User: The target is a DUF2383 domain-containing protein from Pseudomonas.

Target sequence: MPTLDKTIAHLTRLQAICVEGRRTCRLLASGAQDALLRDFLGERERDYSALIVCLQIQITTYGGRATWHVSLAGLWQRCWYELTSLFAPTNDRTRLEVALRLETRSRRGFESLLAQELSPEFHQQLDGYHQRTIAAVKQLQSALEQWPHLDTLKREHHPDSEQIDSERHPHKWGQGT

Starting minibinder: MEFTDEEYEIVDDVFNKLLMAVFNGHPGPDEESFRRAVRIFRRYGDEESAAFFEEAYRRVRRR

This is the structural model for those sequences.
């Protein structure tokens, strides 16, 4: 049936995103200056690693061919150009921007796959990972919004009577309890 | 083209080291590992990938 071929295509596409996501998280974590950012990227890397396996199982279940390894030069070449075109000598703000682009692409990949005809069990499993990706997008957006305060964007207004908000240090990634 | 798991890991390791060199200033892959990755692409007739890896390696060596 054509819809099954479409489902396999969406599974394969999300798997490719996860392979790139795992690589990107490792690269960013290796250079990250903030320890909580490294921990966040480590958690995301583990999710991408688990997803690669989970998607492979589903591709096989739907009768697809189990070739989840990226063996085409185009995939490595695309990854290279995307990362090197975004990266100058980097700081953690740039790492946040790259991570946000990755997680946004991942979120869209989940949305596309979840729109396909999936077994209820697999759909529920994907929902778990999808929610974690949504949370990752929100955490990265929040950190980027807070970055101008940390970078001291030459704030001209003086919070002389508002220094009480000084104890609200930036929301850290891995601190959510 | 279907790499074996071992061939994929050899190529992917070299690719990650090339990225780390450009991105984080790391030394990059050693020459032997790089040559192994290129030989794998050539064994499968993938000259585009081989040329891409050679150019990336050249960039890393010249900085």
């Amino acid at each position: 049936m054509p819809t099954l071929d479409k489902t396999i295509a969406h599974l394969t596409r999300l798997q490719a995103i996860c392979v790139e996501g795992r690589r990107t998280c490792r690269l960013l974590a290796s250079g990250a200056q903030d320890a909580l950012l490294r921990d966040f990227l480590g958690e995301r890397e583990r999710d991408y690693s688990a997803l690669i396996v989970c998607l492979q199982i589903q591709i096989t279940t739907y009768g697809g061919r189990a070739t989840w390894h990226v063996s085409l030069a185009g995939l490595w070449q695309r990854c290279w150009y995307e990362l090197t075109s975004l990266f100058a000598p980097t700081n953690d703000r740039t790492r946040l921007e790259v991570a946000l682009r990755l997680e946004t692409r991942s979120r869209r990949g989940f949305e596309s796959l979840l729109a396909q005809e999936l077994s209820p069990e697999f759909h529920q499993q994907l929902d778990g990972y999808h929610q974690r990706t949504i949370a990752a997008v929100k955490q990265l957006q929040s950190a980027l919004e807070q970055w101008p305060h940390l970078d001291t964007l030459k704030r001209e207004h003086h919070p002389d009577s508002e220094q009480i908000d000084s104890e609200r240090h930036p929301h850290k990634w891995g601190q959510g309890t | 083209m279907e790499f074996t798991d071992e061939e994929y890991e050899i190529v992917d390791d070299v690719f990650n080291k090339l990225l780390m060199a450009v991105f984080n200033g790391h030394p990059g892959p050693d020459e032997e590992s790089f040559r192994r990755a290129v030989r794998i692409f050539r064994r499968y007739g993938d000259e585009e990938s081989a040329a891409f890896f050679e150019e990336a390696y050249r960039r890393v060596r010249r900085r």

Expert: All structures and binding outcomes here are predictions from modelled complexes, not measurements.

User: Binder D5, in helix 1, hydrogen-bonds to target H69. Is it correct that D5L is predicted to outperform the starting design?

Expert: No, predicted performance is on par, so the starting design remains the parent. Leucine's side chain cannot form that bond, suggesting it is dispensable, though the mutant's placement is uncertain.

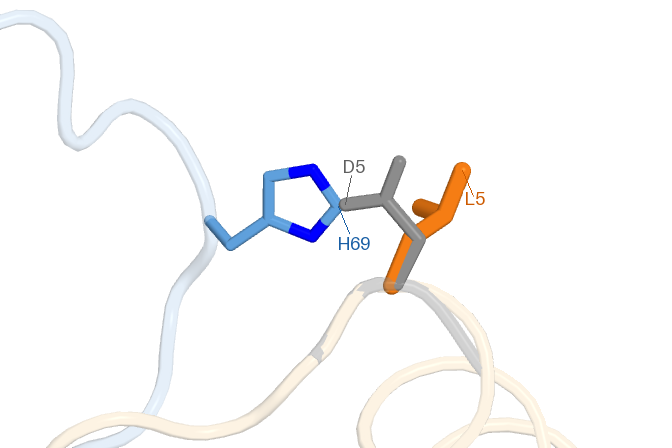
D5L is overlaid on the parent's pose near target H69, with the old side chain gray, the new orange and the target blue. Dashes in these pictures mark polar contacts in a single prediction; the description keeps to bonds found in a majority of the models.

User: Binder loop residue M1 has no stable contact, and R59 in helix 3 only grazes target W80 and T84. Is M1E+R59K a predicted improvement?

Expert: No, roughly equal, and the parent stays. Neither new residue holds a contact, although binder Y8 gains one with target L72. Both positions seem peripheral.

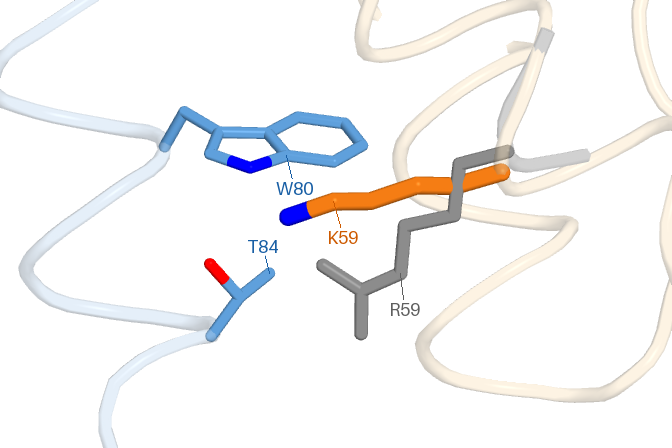
R59K is shown with target W80 and T84.

User: Binder F41, in helix 2, rests against target W76. Does F41L tighten or loosen the modelled complex?

Expert: It tightens the modelled complex and is carried forward. L41 still meets W76. Binder Y8 gains target L72, while binder F23 trades target L28 for T84. A smaller hydrophobic side chain may let the helices settle better around the tryptophan.

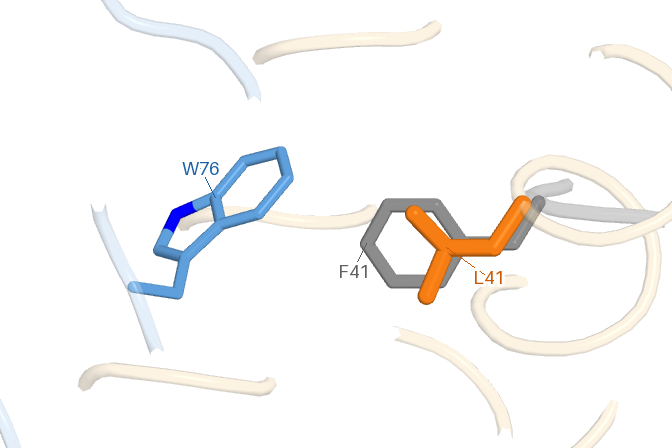
F41L is shown beside target W76.

User: Binder loop residue F3 touches target A73 and makes a backbone hydrogen bond with H69. Binder F23, in helix 1, contacts target L27, L83, T84 and P89. Would F3S+F23E be a step backward?

Expert: Yes, predicted binding worsens greatly, and the parent stays. No reliable arrangement emerges. Losing two rings and putting a charge against a largely nonpolar patch could both hurt, but their effects cannot be separated.

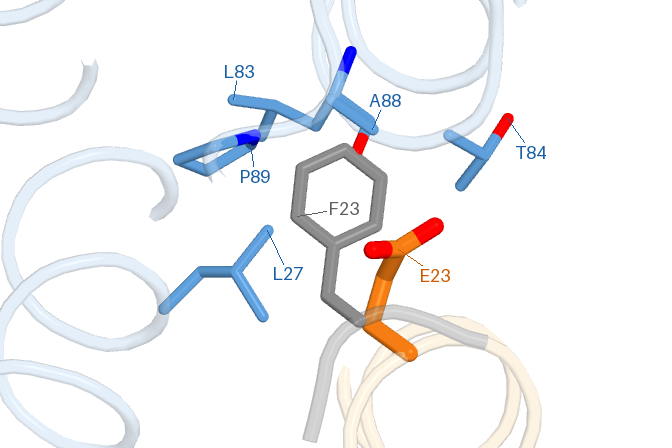
F23E is shown among target L27, L83, T84 and P89.

User: In binder helix 1, L19 touches target R23, W80 and L83, while M20 touches target R26, L27 and S30. Suppose L19Y+M20F is introduced. What happens to binding?

Expert: It is predicted to weaken sharply, so both mutations are dropped. The mutant's contacts are uncertain. Rigid rings may crowd a space suited to aliphatic chains, though either mutation could be responsible.

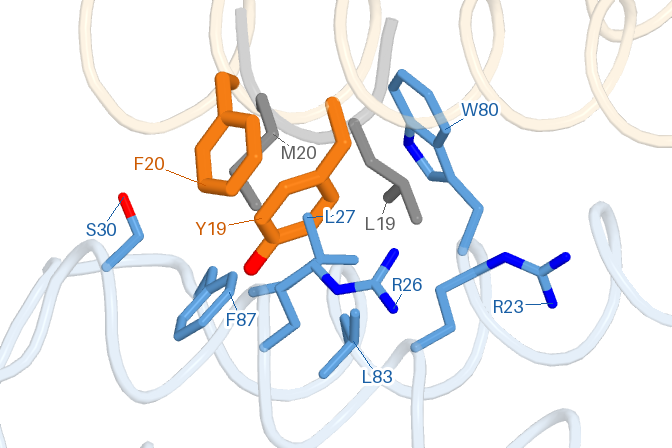
L19Y+M20F is shown with target R23, R26, L27, S30, W80 and L83.

User: Binder F15, in helix 1, lies against target R23, W76, C79 and W80, and binder F23 covers the target's L27 and L83 patch. Is F15V+F23Y expected to outperform the parent?

Expert: No, it is predicted to underperform badly and is discarded. It cannot be placed reliably. Valine may leave a cavity beside the tryptophans, or tyrosine may bury an unpaired hydroxyl.

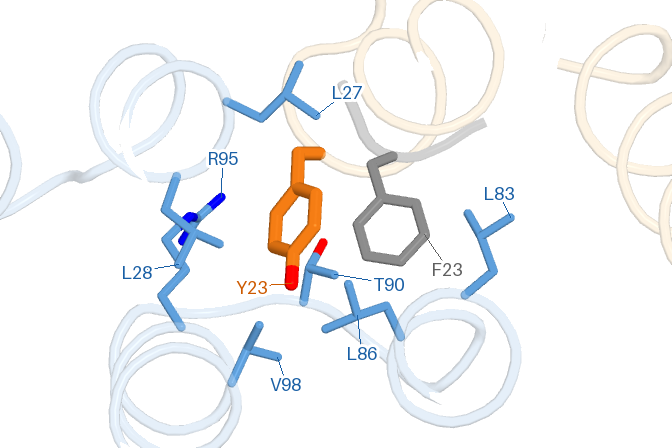
F23Y is shown with target L27, L28, L83 and L86.

User: Binder D12, in helix 1, forms a salt bridge with target R23 and a hydrogen bond with W76. Is D12F predicted to improve on the parent?

Expert: No, it is a large step backward, and D12 stays. The new geometry is unresolved, but phenylalanine can make neither polar interaction, which probably explains the loss.

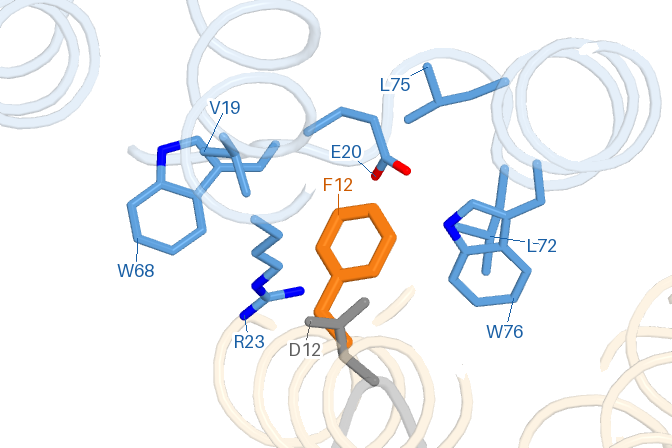
D12F is shown among target V19, R23, L72 and W76.

User: Binder F23 still touches target L27, L83, T84 and P89. Does F23I tighten or loosen the modelled complex?

Expert: Neither; predicted binding is about unchanged, and the parent stays. I23 meets target L83 and F87. Binder S49 gains a hydrogen bond to the backbone of target A73, while binder L19 loses target R23. Position 23 apparently accepts a nonpolar side chain without a ring.

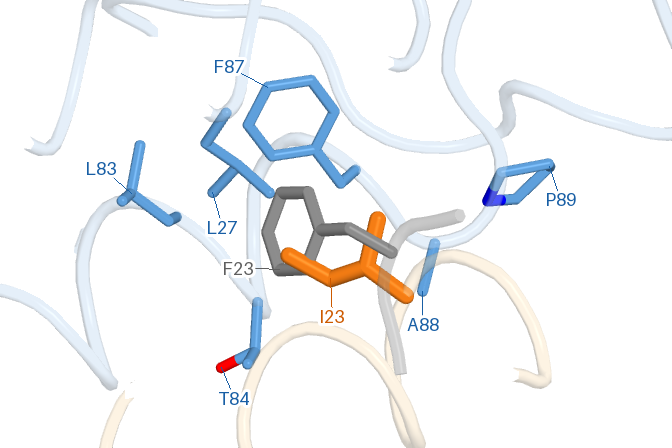
F23I is shown with target L27, L83, T84, F87 and P89.

User: Would F15D, changing the binder ring that meets target R23, W76, C79 and W80, be a step backward?

Expert: Yes, predicted binding falls steeply, so F15 stays. There is no dependable binding geometry. Despite the nearby arginine, a small charged group probably suits this aromatic surface poorly.

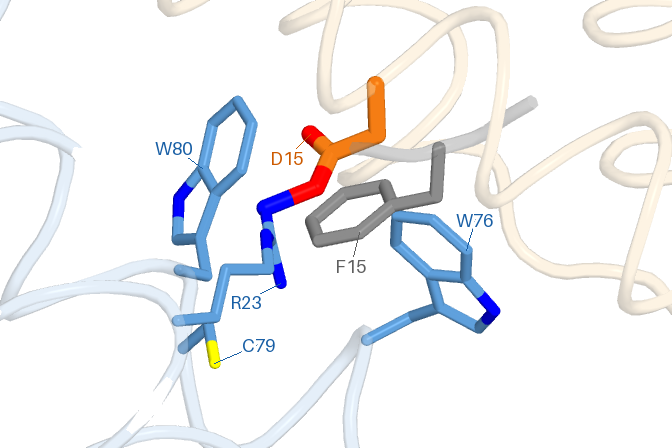
F15D is shown with target R23, W76, C79 and W80.

User: Binder N16, in helix 1, hydrogen-bonds to target R23. Suppose N16D is introduced. What happens?

Expert: Binding is predicted to improve, and this mutant becomes the parent. D16 forms a salt bridge with R23, although binder N24 loses its hydrogen bond to target S30. Aspartate keeps nearly the same shape, so the added charge attraction is the likely benefit.

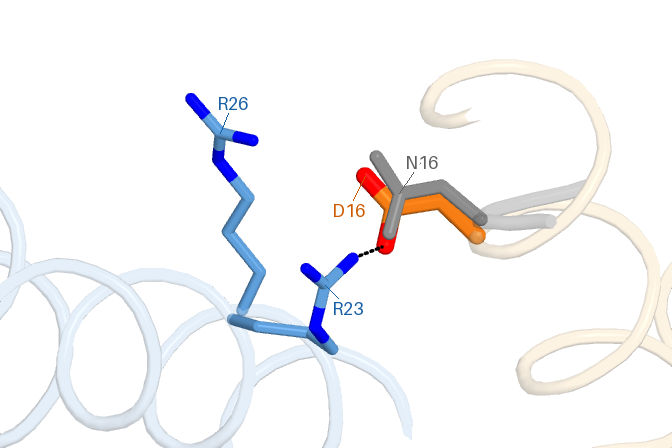
N16D is shown beside target R23 and R26.

User: Binder loop residue E2 touches target V70. Is it correct that E2Q outperforms the parent?

Expert: No, predicted performance is on par, and E2 stays. Q2 still touches V70, suggesting this contact needs no charge.

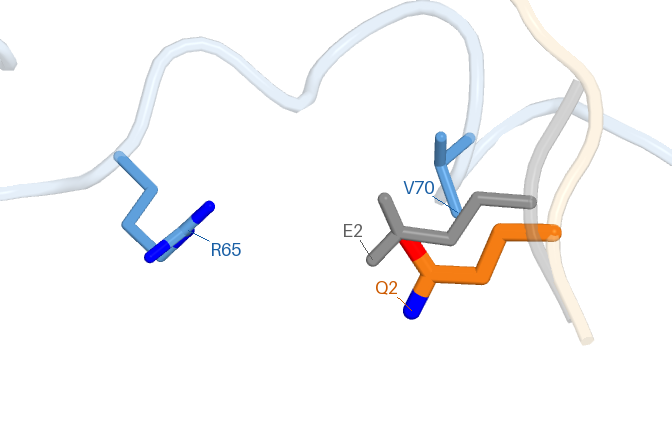
E2Q is shown with target R65 and V70.

User: Binder F3 now touches target A73 and W76, keeping its backbone bond with H69, and binder D12 links target R23 and W76. Is F3L+D12N a predicted improvement?

Expert: No, it is a major setback, and the parent stays. The mutant has no trustworthy placement. Asparagine cannot form the salt bridge and leucine offers less surface, so either or both may be responsible.

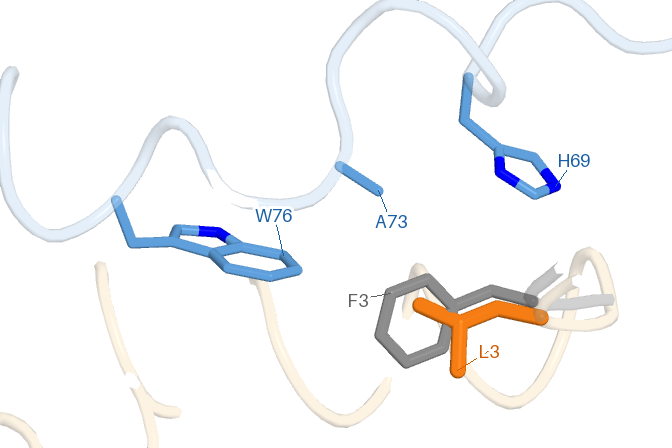
F3L is overlaid on the parent's pose near target H69, A73 and W76.

User: Binder V22 in helix 1 and A56 in helix 3 both touch target W80. Does V22L+A56L tighten or loosen the modelled complex?

Expert: It tightens the modelled complex, and both mutations are kept. Both leucines contact W80, which gains binder F23 and loses binder F15. Binder S49 also reaches target W76. Together, the larger side chains may enclose W80 more fully.

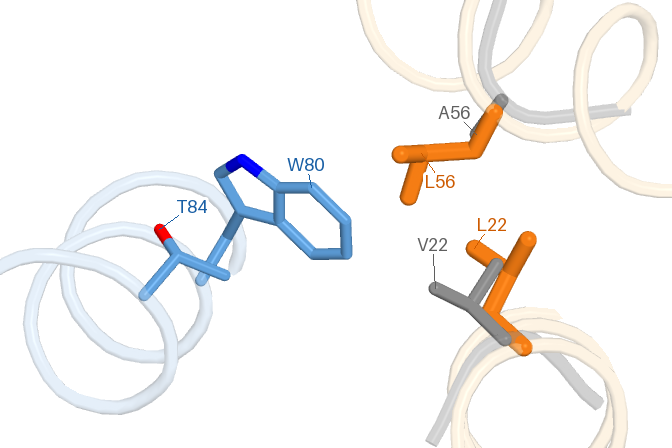
V22L+A56L is shown with target W80 and T84.

User: Binder F53, in helix 3, sits against target W76. Would F53L be a step backward?

Expert: No, it is a predicted step forward and gives the new parent. L53 retains W76. Target A73 gains binder E48, while binder F3 moves from A73 to target H69 and L72. Binder E2 loses target V70, and binder D5 loses its bond to H69. Trimming bulk may let the binder seat more comfortably.

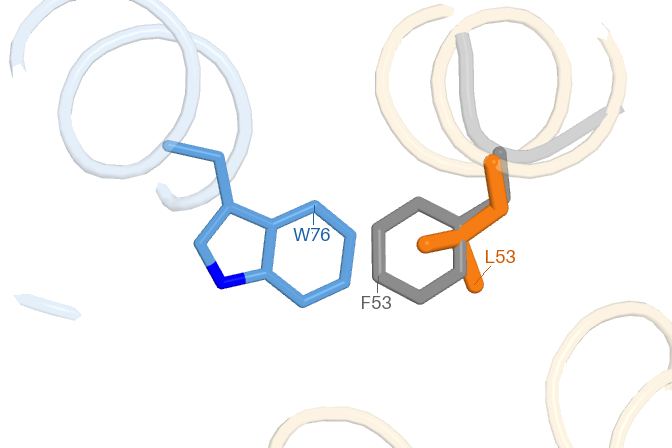
F53L is shown beside target W76, with the earlier binder overlaid on the new pose.

User: Binder E2 now forms a salt bridge with target R65 and touches H69. Binder V11, in helix 1, touches target W76. Suppose E2D+V11A is introduced. What happens?

Expert: Binding is expected to improve, and both mutations are carried forward. The shorter residues keep the same partners, while binder F3 loses its backbone bond with target H69. These contacts do not explain the gain or show which mutation supplies it.

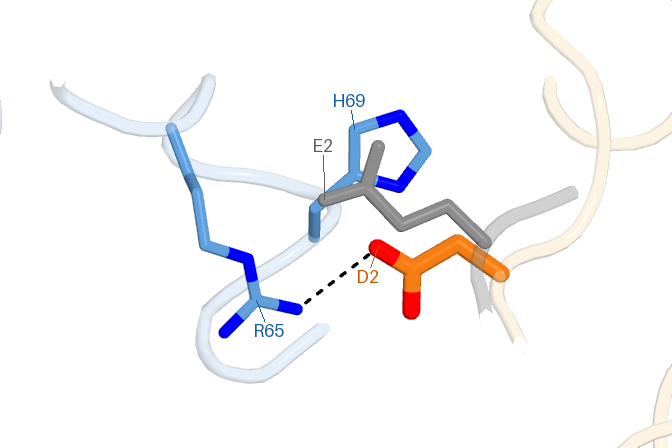
E2D is shown with target R65 and H69.

User: Binder L53 touches target W76. Is it correct that L53A outperforms the parent?

Expert: No, it is predicted to underperform severely, so L53 stays. Its new contacts cannot be assigned reliably. Since leucine beats both phenylalanine and alanine, this site seems to favor intermediate bulk, with alanine perhaps leaving a gap.

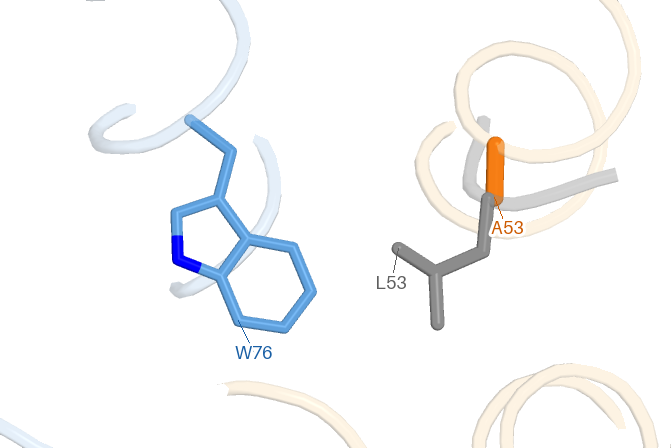
L53A is shown beside target W76.

User: Binder F3 now rests on target H69 and L72. Is F3N predicted to improve on the parent?

Expert: No, it is a long step backward, and F3 stays. N3 holds no stable contact, binder D2 loses target R65 and H69, and binder Y8 loses target W68. Binder D16 and L19 gain packing against target R23 and L83, respectively, without compensating. The ring probably anchors the loop and positions its neighbors.

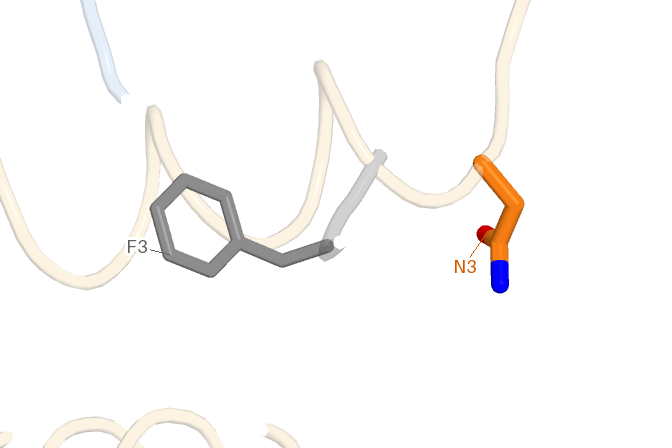
F3N is shown with the parent overlaid on the new pose and no target residue near enough to draw.

User: Which design is best overall?

Expert: The one carrying E2D+V11A+N16D+V22L+F41L+F53L+A56L. It is predicted to bind far better than the start, and its interface is modelled with confidence.

Its sequence: MDFTDEEYEIADDVFDKLLMALFNGHPGPDEESFRRAVRILRRYGDEESAAFLEELYRRVRRR

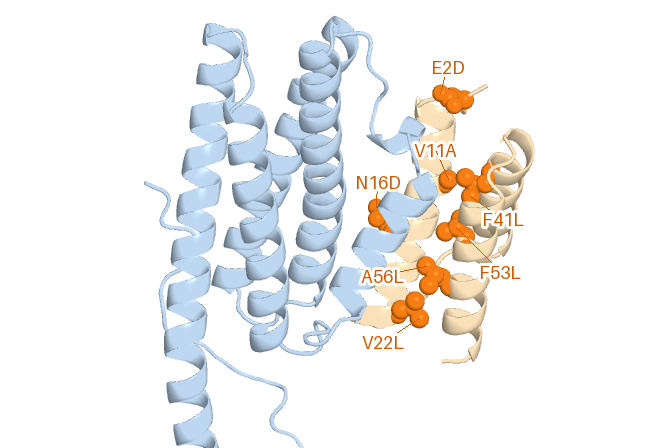
The final complex shows the target in pale blue, the binder in pale orange and the mutated side chains as orange spheres.

User: What does this target want from a binder?

Expert: The predictions favor well-sized hydrophobic side chains around target W76 and W80. Binder A11, F15, L41 and L53 meet W76, binder L19, L22 and L56 meet W80, and binder F52 spans both. Leucine is preferred to phenylalanine at 41 and 53, while enlarging 22 and 56 together helps.

They also favor aspartates at binder 12 and 16 facing target R23, with D16 also reaching target R26 in the final model. Binder F3 appears to secure the loop against target H69 and L72, and binder position 23 suits phenylalanine or isoleucine near target L83.

On the binder, the predictions argue against asparagine at 3, phenylalanine at 12, aspartate at 15, alanine at 53, and aromatic rings at 19 and 20 together.